# Reading a nanobody interface on a branched-chain amino acid aminotransferase

The target is a bacterial branched-chain amino acid aminotransferase, or possibly one domain of it. Its binding site is mostly loops, bordered by strands and helices, and mixes hydrophobic side chains with acidic ones.

Target sequence: MAKSTADFIWFNGEMVPWAEANVHVLTHAMHYGTSVFEGVRCYNTPKGPVVFRHPEHAKRLKDSAKIYRFPIPFTEEEIMEATRETLRQNKLESAYIRPLGFVGNVGLGVCPPEGTVMDLIIAAFPWVHT

Starting nanobody, 122 residues: QVQLQESGGGSVQAGGSLTLSCAASGYIKGIRAMGWFRQAPGKENEGVAAINTNSGGTTYADSVKGRFTISRDNAKDTVYLRMNSLKPEDTAIYYCASARRSNYDFGKMSYWGQGTQVTVSS

Folding the sequences together gives this model.
């Protein structure tokens, strides 16, 4: 049965194979909900693929992380370039894009260690709009 | 891309001490763990020590517990391996490695240094 997912996920600066993009079940975010995300769309246009409202989404993702007081350590431009790289590596021109920031495996105390930063993944999914 | 540069290797008599360092550069914002691995002649690569860059949690191989200490300088993105009470069996090429995911074991490493030789004579 054909998969509707892409081949690679961007994970903290590395393209990892889809099946290897795993987290431990004791990941802080899985227990305490310390995660933020966006829903971003890429449209295939006559001028090529365009990520709709990309700067606004990157800014809002980082602003959401500030609410938890755990920064996403990548700049808005780094997040946008990572998103474009994710599309290129997966050969996608029309896609739904899920950037997800989360507090990783840092121990199960409700308060993570001081200076904790979020992990970031960027997943892209083939999609057909109607 | 991450570049890892080891230093501090050398020769020492049994019972002596060495400190290895590993400086990370390049795209370091994604690093979540760093560690030391070693390979003795004719042996497989084995994990020695690892540190979680968020929590500061450490892991050691049983063969080095109590003798080796891993630490990290957050300001310089550098990890150290202080090796005390060295034995001839510690003779190996020591490799620095980094991972994009934090683990409390010697998880899968993404980037590797070139290695530095440690030789412990009787």
């Amino acid at each position: 049965m054909a998969k509707s997912t892409a081949d690679f996920i961007w994970f903290n600066g590395e393209m990892v194979p889809w099946a290897e993009a795993n987290v431990h079940v004791l990941t802080h975010a899985m227990h305490y909900g310390t995660s933020v995300f966006e829903g971003v769309r890429c449209y295939n246009t006559p001028k090529g693929p365009v990520v709709f409202r990309h700067p606004e989404h990157a800014k809002r993702l980082k602003d959401s992380a500030k609410i938890y007081r755990f920064p996403i350590p990548f700049t808005e431009e780094e997040i946008m370039e990572a998103t474009r790289e994710t599309l290129r590596q997966n050969k996608l021109e029309s896609a739904y894009i899920r950037p997800l920031g989360f507090v990783g495996n840092v121990g199960l105390g409700v308060c993570p260690p001081e200076g904790t930063v979020m992990d970031l993944i960027i997943a892209a999914f083939p999609w057909v709009h109607t | 891309q991450v570049q890892l540069q080891e230093s501090g290797g050398g020769s020492v008599q049994a019972g002596g001490s060495l400190t290895l360092s590993c400086a990370a550069s390049g795209y370091i914002k994604g690093i979540r763990a760093m560690g030391w691995f070693r390979q003795a002649p004719g042996k497989e690569n084995e994990g020695v020590a690892a540190i979680n860059t968020n929590s500061g949690g450490t892991t050691y191989a049983d063969s080095v517990k109590g003798r080796f200490t891993i630490s990290r300088d957050n300001a310089k993105d550098t990890v150290y391996l202080r090796m005390n009470s060295l034995k001839p069996e510690d003779t190996a090429i020591y490799y620095c490695a980094s991972a994009r995911r934090s683990n409390y074991d010697f998880g899968k490493m993404s980037y590797w240094g070139q290695g530095t030789q440690v030789t412990v004579s009787s």

All structures and binding effects here come from computer models, not measurements. Numbering is sequential along each chain, with no antibody scheme. Every swap is in the nanobody's binding loops, CDR1 to CDR3, and each variant is compared with the parent, the best design so far.

## Contacts across the binding loops

True or false: N54L with S102N would cost the binder some of its predicted binding.

Prediction: True, a great deal is lost. In the parent, N54 in CDR2 rests against target V106 and T116 and hydrogen-bonds to the target V117 backbone, while S102 in CDR3 grazes target N105. Leucine cannot make that hydrogen bond, but the variant has no reliable pose to show which swap matters.

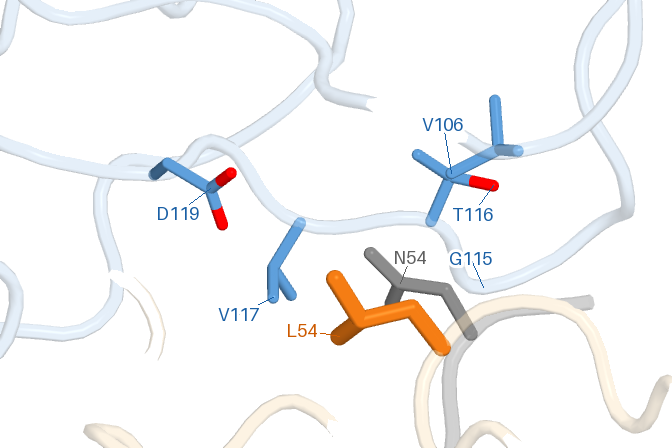
N54L, overlaid on the parent's pose near target V106, T116 and V117, with the old side chain gray, the new one orange and target residues blue. The close-ups each come from a single predicted structure, whose polar contacts are dashed; some don't hold up in repeat predictions, and the text doesn't count them.

Would Y27F with G30E tighten or loosen the modelled grip?

Prediction: Loosen it sharply. In CDR1, Y27 lies against target W10, G13 and F74, and G30 skims target N12 and F74. The swaps remove a hydroxyl and put a charged side chain where there may be little room. The model finds no convincing placement, so the cause stays uncertain.

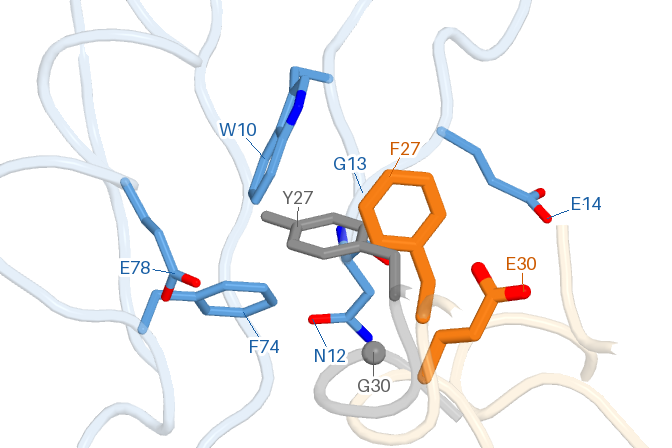
Y27F and G30E beside target W10, N12, G13 and F74.

Is N52L with R101N a neutral change for predicted binding?

Prediction: Yes, about neutral. In CDR2, L52 trades a hydrogen bond to the target N105 backbone for contact with target V106. In CDR3, N101 still meets target F11 but lacks arginine's bonds to the backbone of target E20 and N22. New packing may offset these losses, and the parent stays.

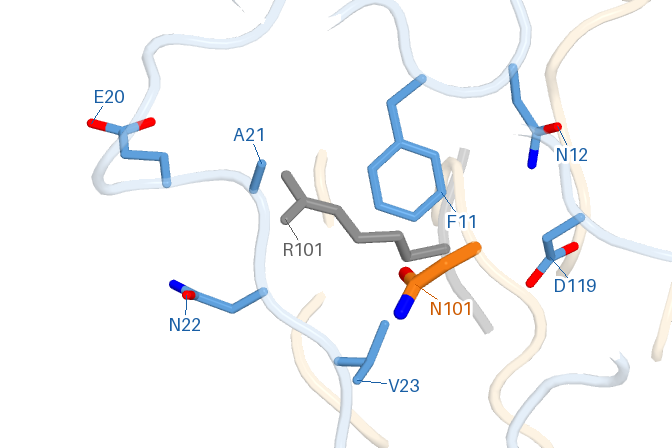
R101N near target F11, E20 and N22.

## CDR1 and CDR2

True or false: the G30F and R32K variant is expected to bind less tightly than the parent.

Prediction: True, far less tightly. R32 in CDR1 forms a salt bridge with target D119 and a hydrogen bond to the target M118 backbone. Lysine keeps the charge but lacks arginine's broad bonding head, and F30 adds considerable bulk. Either could explain why no dependable pose emerges.

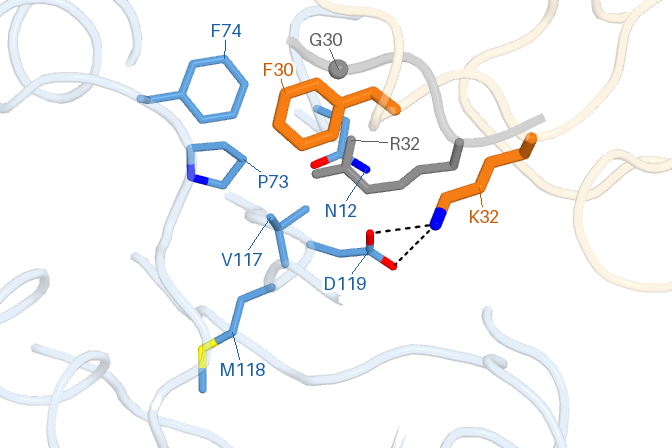
R32K and G30F near target N12, F74, M118 and D119.

True or false: K29H with S55D would cost the binder modelled binding.

Prediction: True, and the loss is large. K29 in CDR1 lies on target F74 and pairs with target E78, and S55 in CDR2 touches target V106. The pose is unresolved, but a mostly uncharged histidine would weaken the salt bridge, and aspartate would put charge beside a hydrophobic residue.

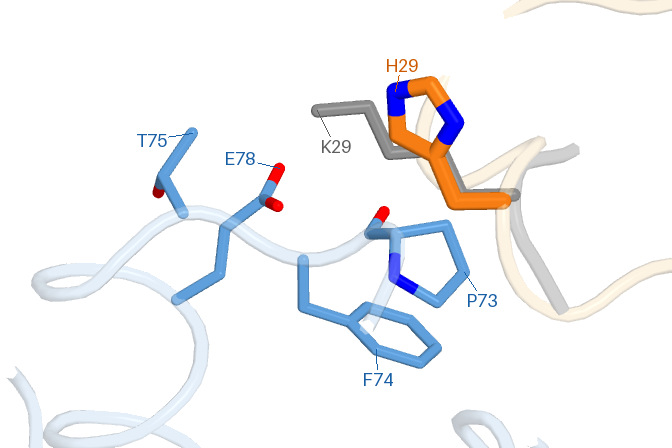
K29H near target P73, F74 and E78.

Would N52D with Y104L tighten or loosen the predicted grip?

Prediction: Neither, likely. D52 only brushes target N105, without asparagine's hydrogen bond, and L104 in CDR3 gives up tyrosine's faint contact with that residue. Neither position seems essential in this parent, which is kept.

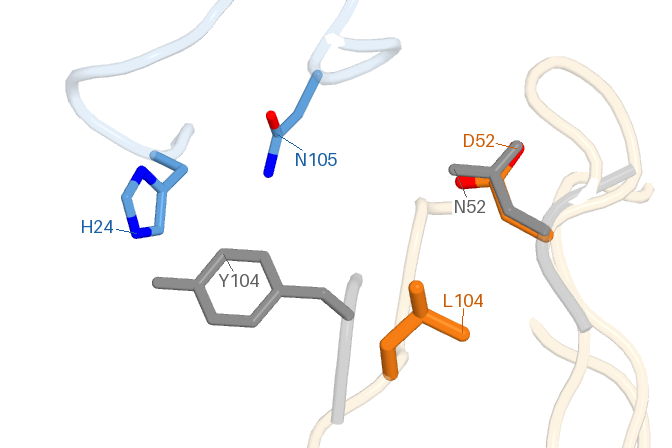
Y104L and N52D near target H24 and N105.

Is G30F with N52H neutral as far as computed binding goes?

Prediction: No, it is strongly detrimental. No trustworthy pose shows what becomes of G30's light contacts or N52's bond to target N105. Position 52 has tolerated other swaps, whereas every replacement of G30 accompanies a large drop. Crowding near target N12 and F74 is plausible, though G30 is never changed alone.

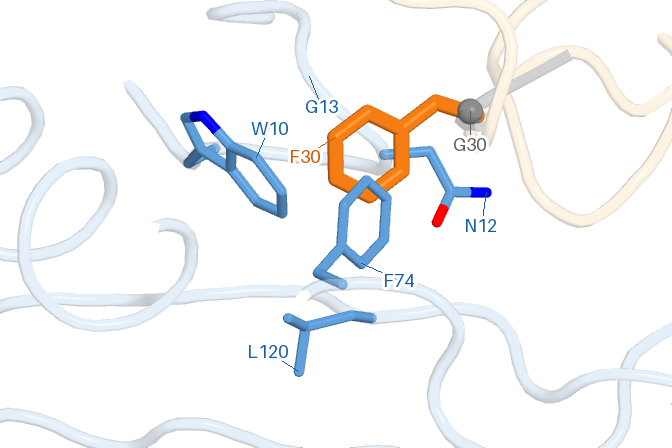
G30F, overlaid on the parent's pose beside target N12 and F74.

## CDR3 and the neighbouring loops

True or false: the variant with K29G, N52T, R100I and R101V is predicted to bind less tightly than the parent.

Prediction: True, it binds less tightly. G29 loses the salt bridge to target E78, and T52 drops away from target N105. In CDR3, I100 still lies against target N12 and E14, and V101 against target F11, but the arginine side chains' hydrogen bonds are gone. Packing alone may not replace so much polar contact.

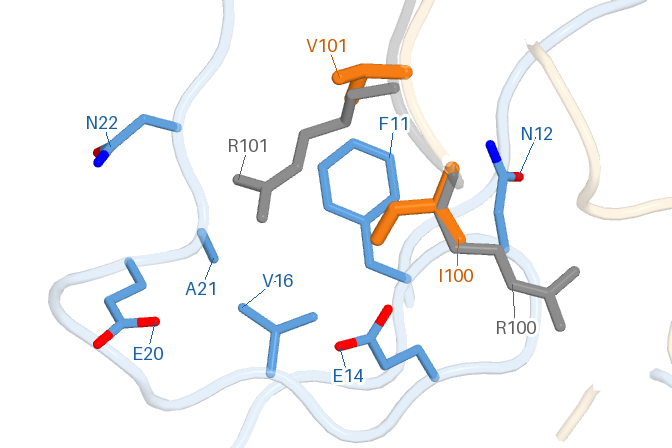
R100I and R101V near target F11, N12, E14 and E20.

True or false: G57L with S110K would cost the binder some predicted binding.

Prediction: False; it gains binding. In CDR3, K110 turns serine's hydrogen bond with target E14 into a salt bridge with added packing. In CDR2, L57 lightly reaches target V106 and G107, where glycine had no lasting contact. The charge pair is an attractive explanation, though the swaps are not separated. Both carry forward into the new parent.

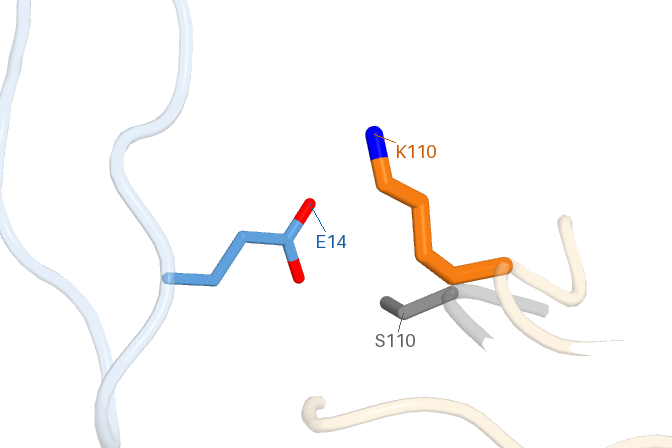
S110K beside target E14.

Would K29R with N103D tighten or loosen the modelled grip?

Prediction: Loosen it. R29 keeps lysine's contacts with target F74 and E78 and adds a hydrogen bond to the target P73 backbone. D103 in CDR3 shifts from grazing target N105 to bonding with the target H24 backbone, while binder Y104 leaves target H24 and L26. That rearrangement may be costly, but the contacts give no clear explanation.

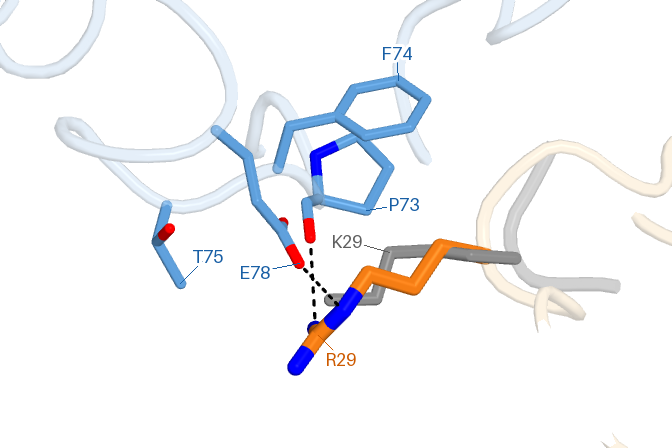
K29R near target P73, F74 and E78.

Is combining N54S, S55F, R101M and Y104W neutral for predicted binding?

Prediction: No, it is very detrimental. S54 loses asparagine's packing and its bond to target V117, while F55 moves from target V106 to N105 and P113. M101 touches target F11 and V16 but cannot bond to the target E20 backbone, and W104 leaves target H24 and L26. The new hydrophobic contacts apparently fail to cover these losses.

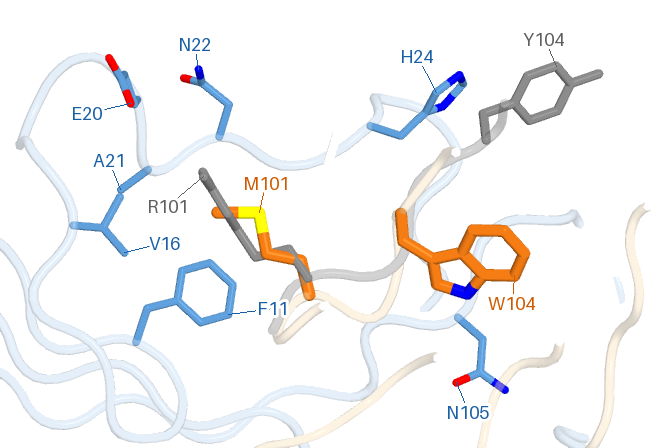
R101M and Y104W near target F11, V16, E20 and H24.

## Across the interface from target P73 to E14

True or false: the N54Y and N103D variant is expected to bind less tightly than the parent.

Prediction: False; binding is roughly equal. Y54 lays its ring against target P73 and V117, replacing asparagine's contacts, and D103 settles on target N105. Binder R32 switches its hydrogen bond from target M118 to N12, and binder N52 loses its bond to target N105. Gains and losses seem to balance, so the parent stays.

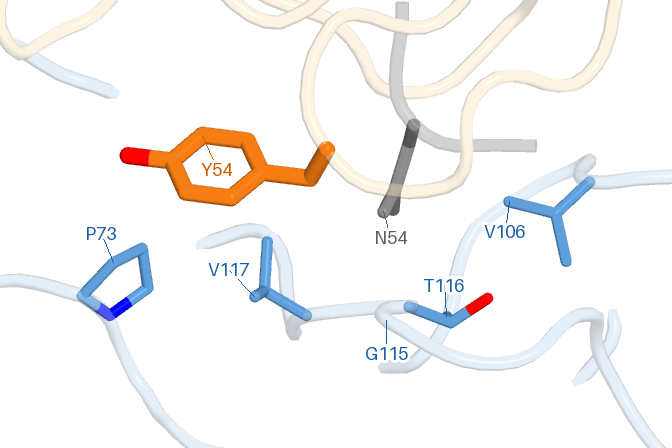
N54Y among target P73, V106, T116 and V117.

True or false: K29P, Y104L, K108L and M109F together would cost the binder computed binding.

Prediction: True, binding is lost. P29 touches target P73 and F74 but cannot pair with target E78. In CDR3, L104 leaves target H24 and L26, L108 loses a faint contact with target E20, and position 109 stays out of contact. The missing salt bridge is a plausible contributor.

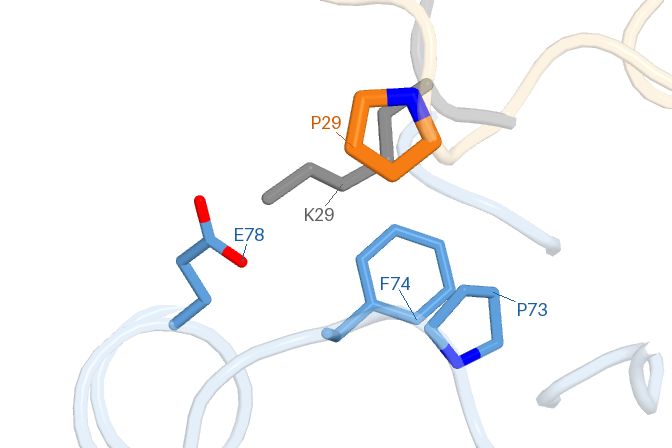
K29P near target P73, F74 and E78.

Would L57Y, R100M, Y104L and K110H tighten or loosen the predicted grip?

Prediction: Loosen it. M100 keeps its main-chain bond to target N12 but loses arginine's side-chain bond, and H110 touches target E14 without a salt bridge. Y57 makes no lasting contact, and L104 moves from target H24 and L26 to V106. Removing positive charge around the acidic target E14 may account for the decline.

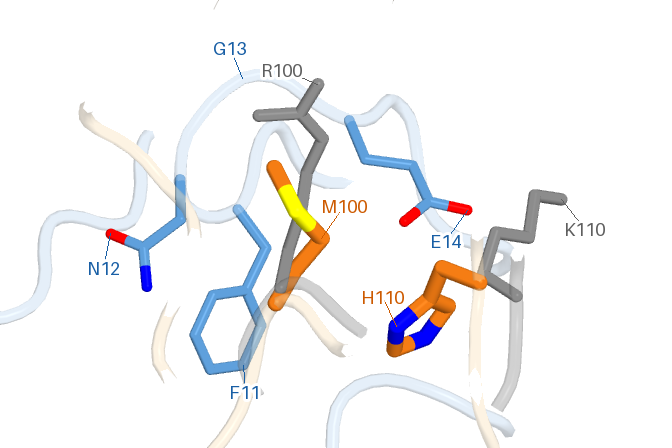
R100M and K110H near target N12, G13 and E14.

Is combining I28T, K29R, N54Y and Y104L neutral for modelled binding?

Prediction: No, it is beneficial, and all these swaps carry forward. R29 again adds a bond to the target P73 backbone while holding target E78, and Y54 again covers target P73 and V117. L104 leaves target H24 and L26, and position 28 in CDR1 remains out of contact. K29R and N54Y each brought no gain alongside N103D, so the benefit may depend on the combination or on keeping N103.

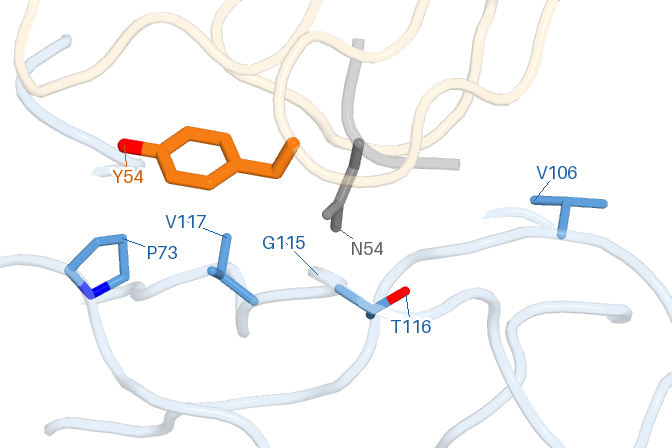
N54Y beside target P73, T116 and V117.

True or false: the R29P and R32I variant is predicted to bind less tightly than the parent.

Prediction: True, it binds less tightly. P29 still touches target F74 and E78 but loses the salt bridge and the bond to target P73. I32 merely skims target N12, V117 and D119, where arginine bonded to N12 and paired with D119. Uncharged side chains seem poor partners for these acidic spots, and the parent stays.

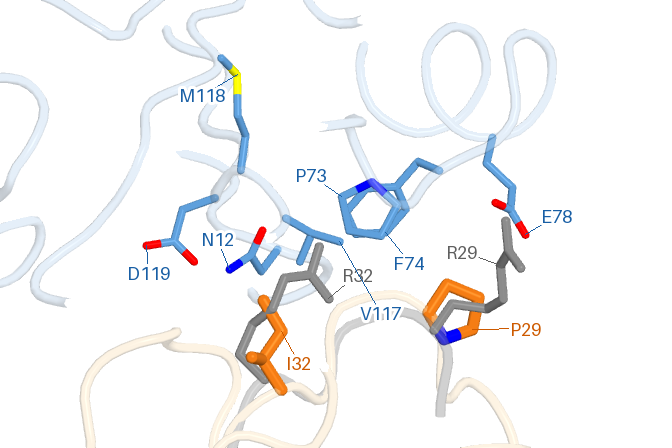
R32I and R29P near target N12, P73, E78 and D119.

## What the target wants from a binder

The best design carries I28T, K29R, N54Y, G57L, Y104L and S110K. It has a confidently modelled interface and is predicted to bind far better than the starting nanobody.

Final sequence: QVQLQESGGGSVQAGGSLTLSCAASGYTRGIRAMGWFRQAPGKENEGVAAINTYSGLTTYADSVKGRFTISRDNAKDTVYLRMNSLKPEDTAIYYCASARRSNLDFGKMKYWGQGTQVTVSS

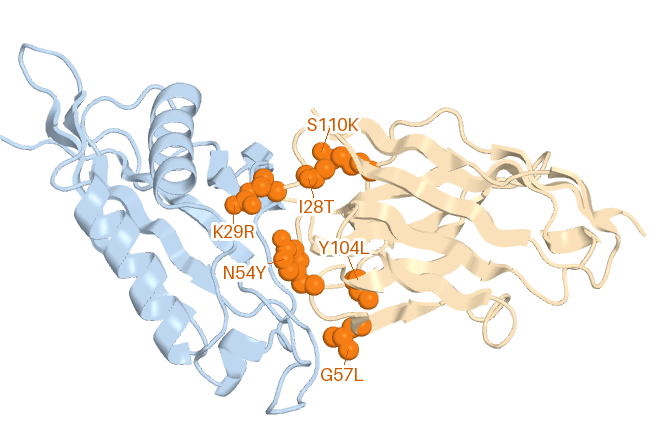
The final complex, with the target pale blue, the binder pale orange and side chains that differ from the start as orange spheres.

The predictions favor long, positive side chains facing the target's acids: arginine or lysine at binder position 29 for target E78, arginine at 32 for target D119, and lysine at 110 for target E14. Binder R100 and R101 add packing and backbone hydrogen bonds around target F11 to G13, E20 and N22, although one variant loses R101 at no evident cost.

In CDR2, the favored design sets an aromatic Y54 against target P73 and V117, with a small S55 and a hydrophobic L57 against target P113. Binder positions 52 and 104 appear more forgiving.

Because the swaps come in groups, advice on any single position is an inference. The predictions argue for keeping binder Y27 and G30, and against removing positive charge at 29, 32, 100 or 110 or exchanging several polar contacts for hydrophobic bulk at once.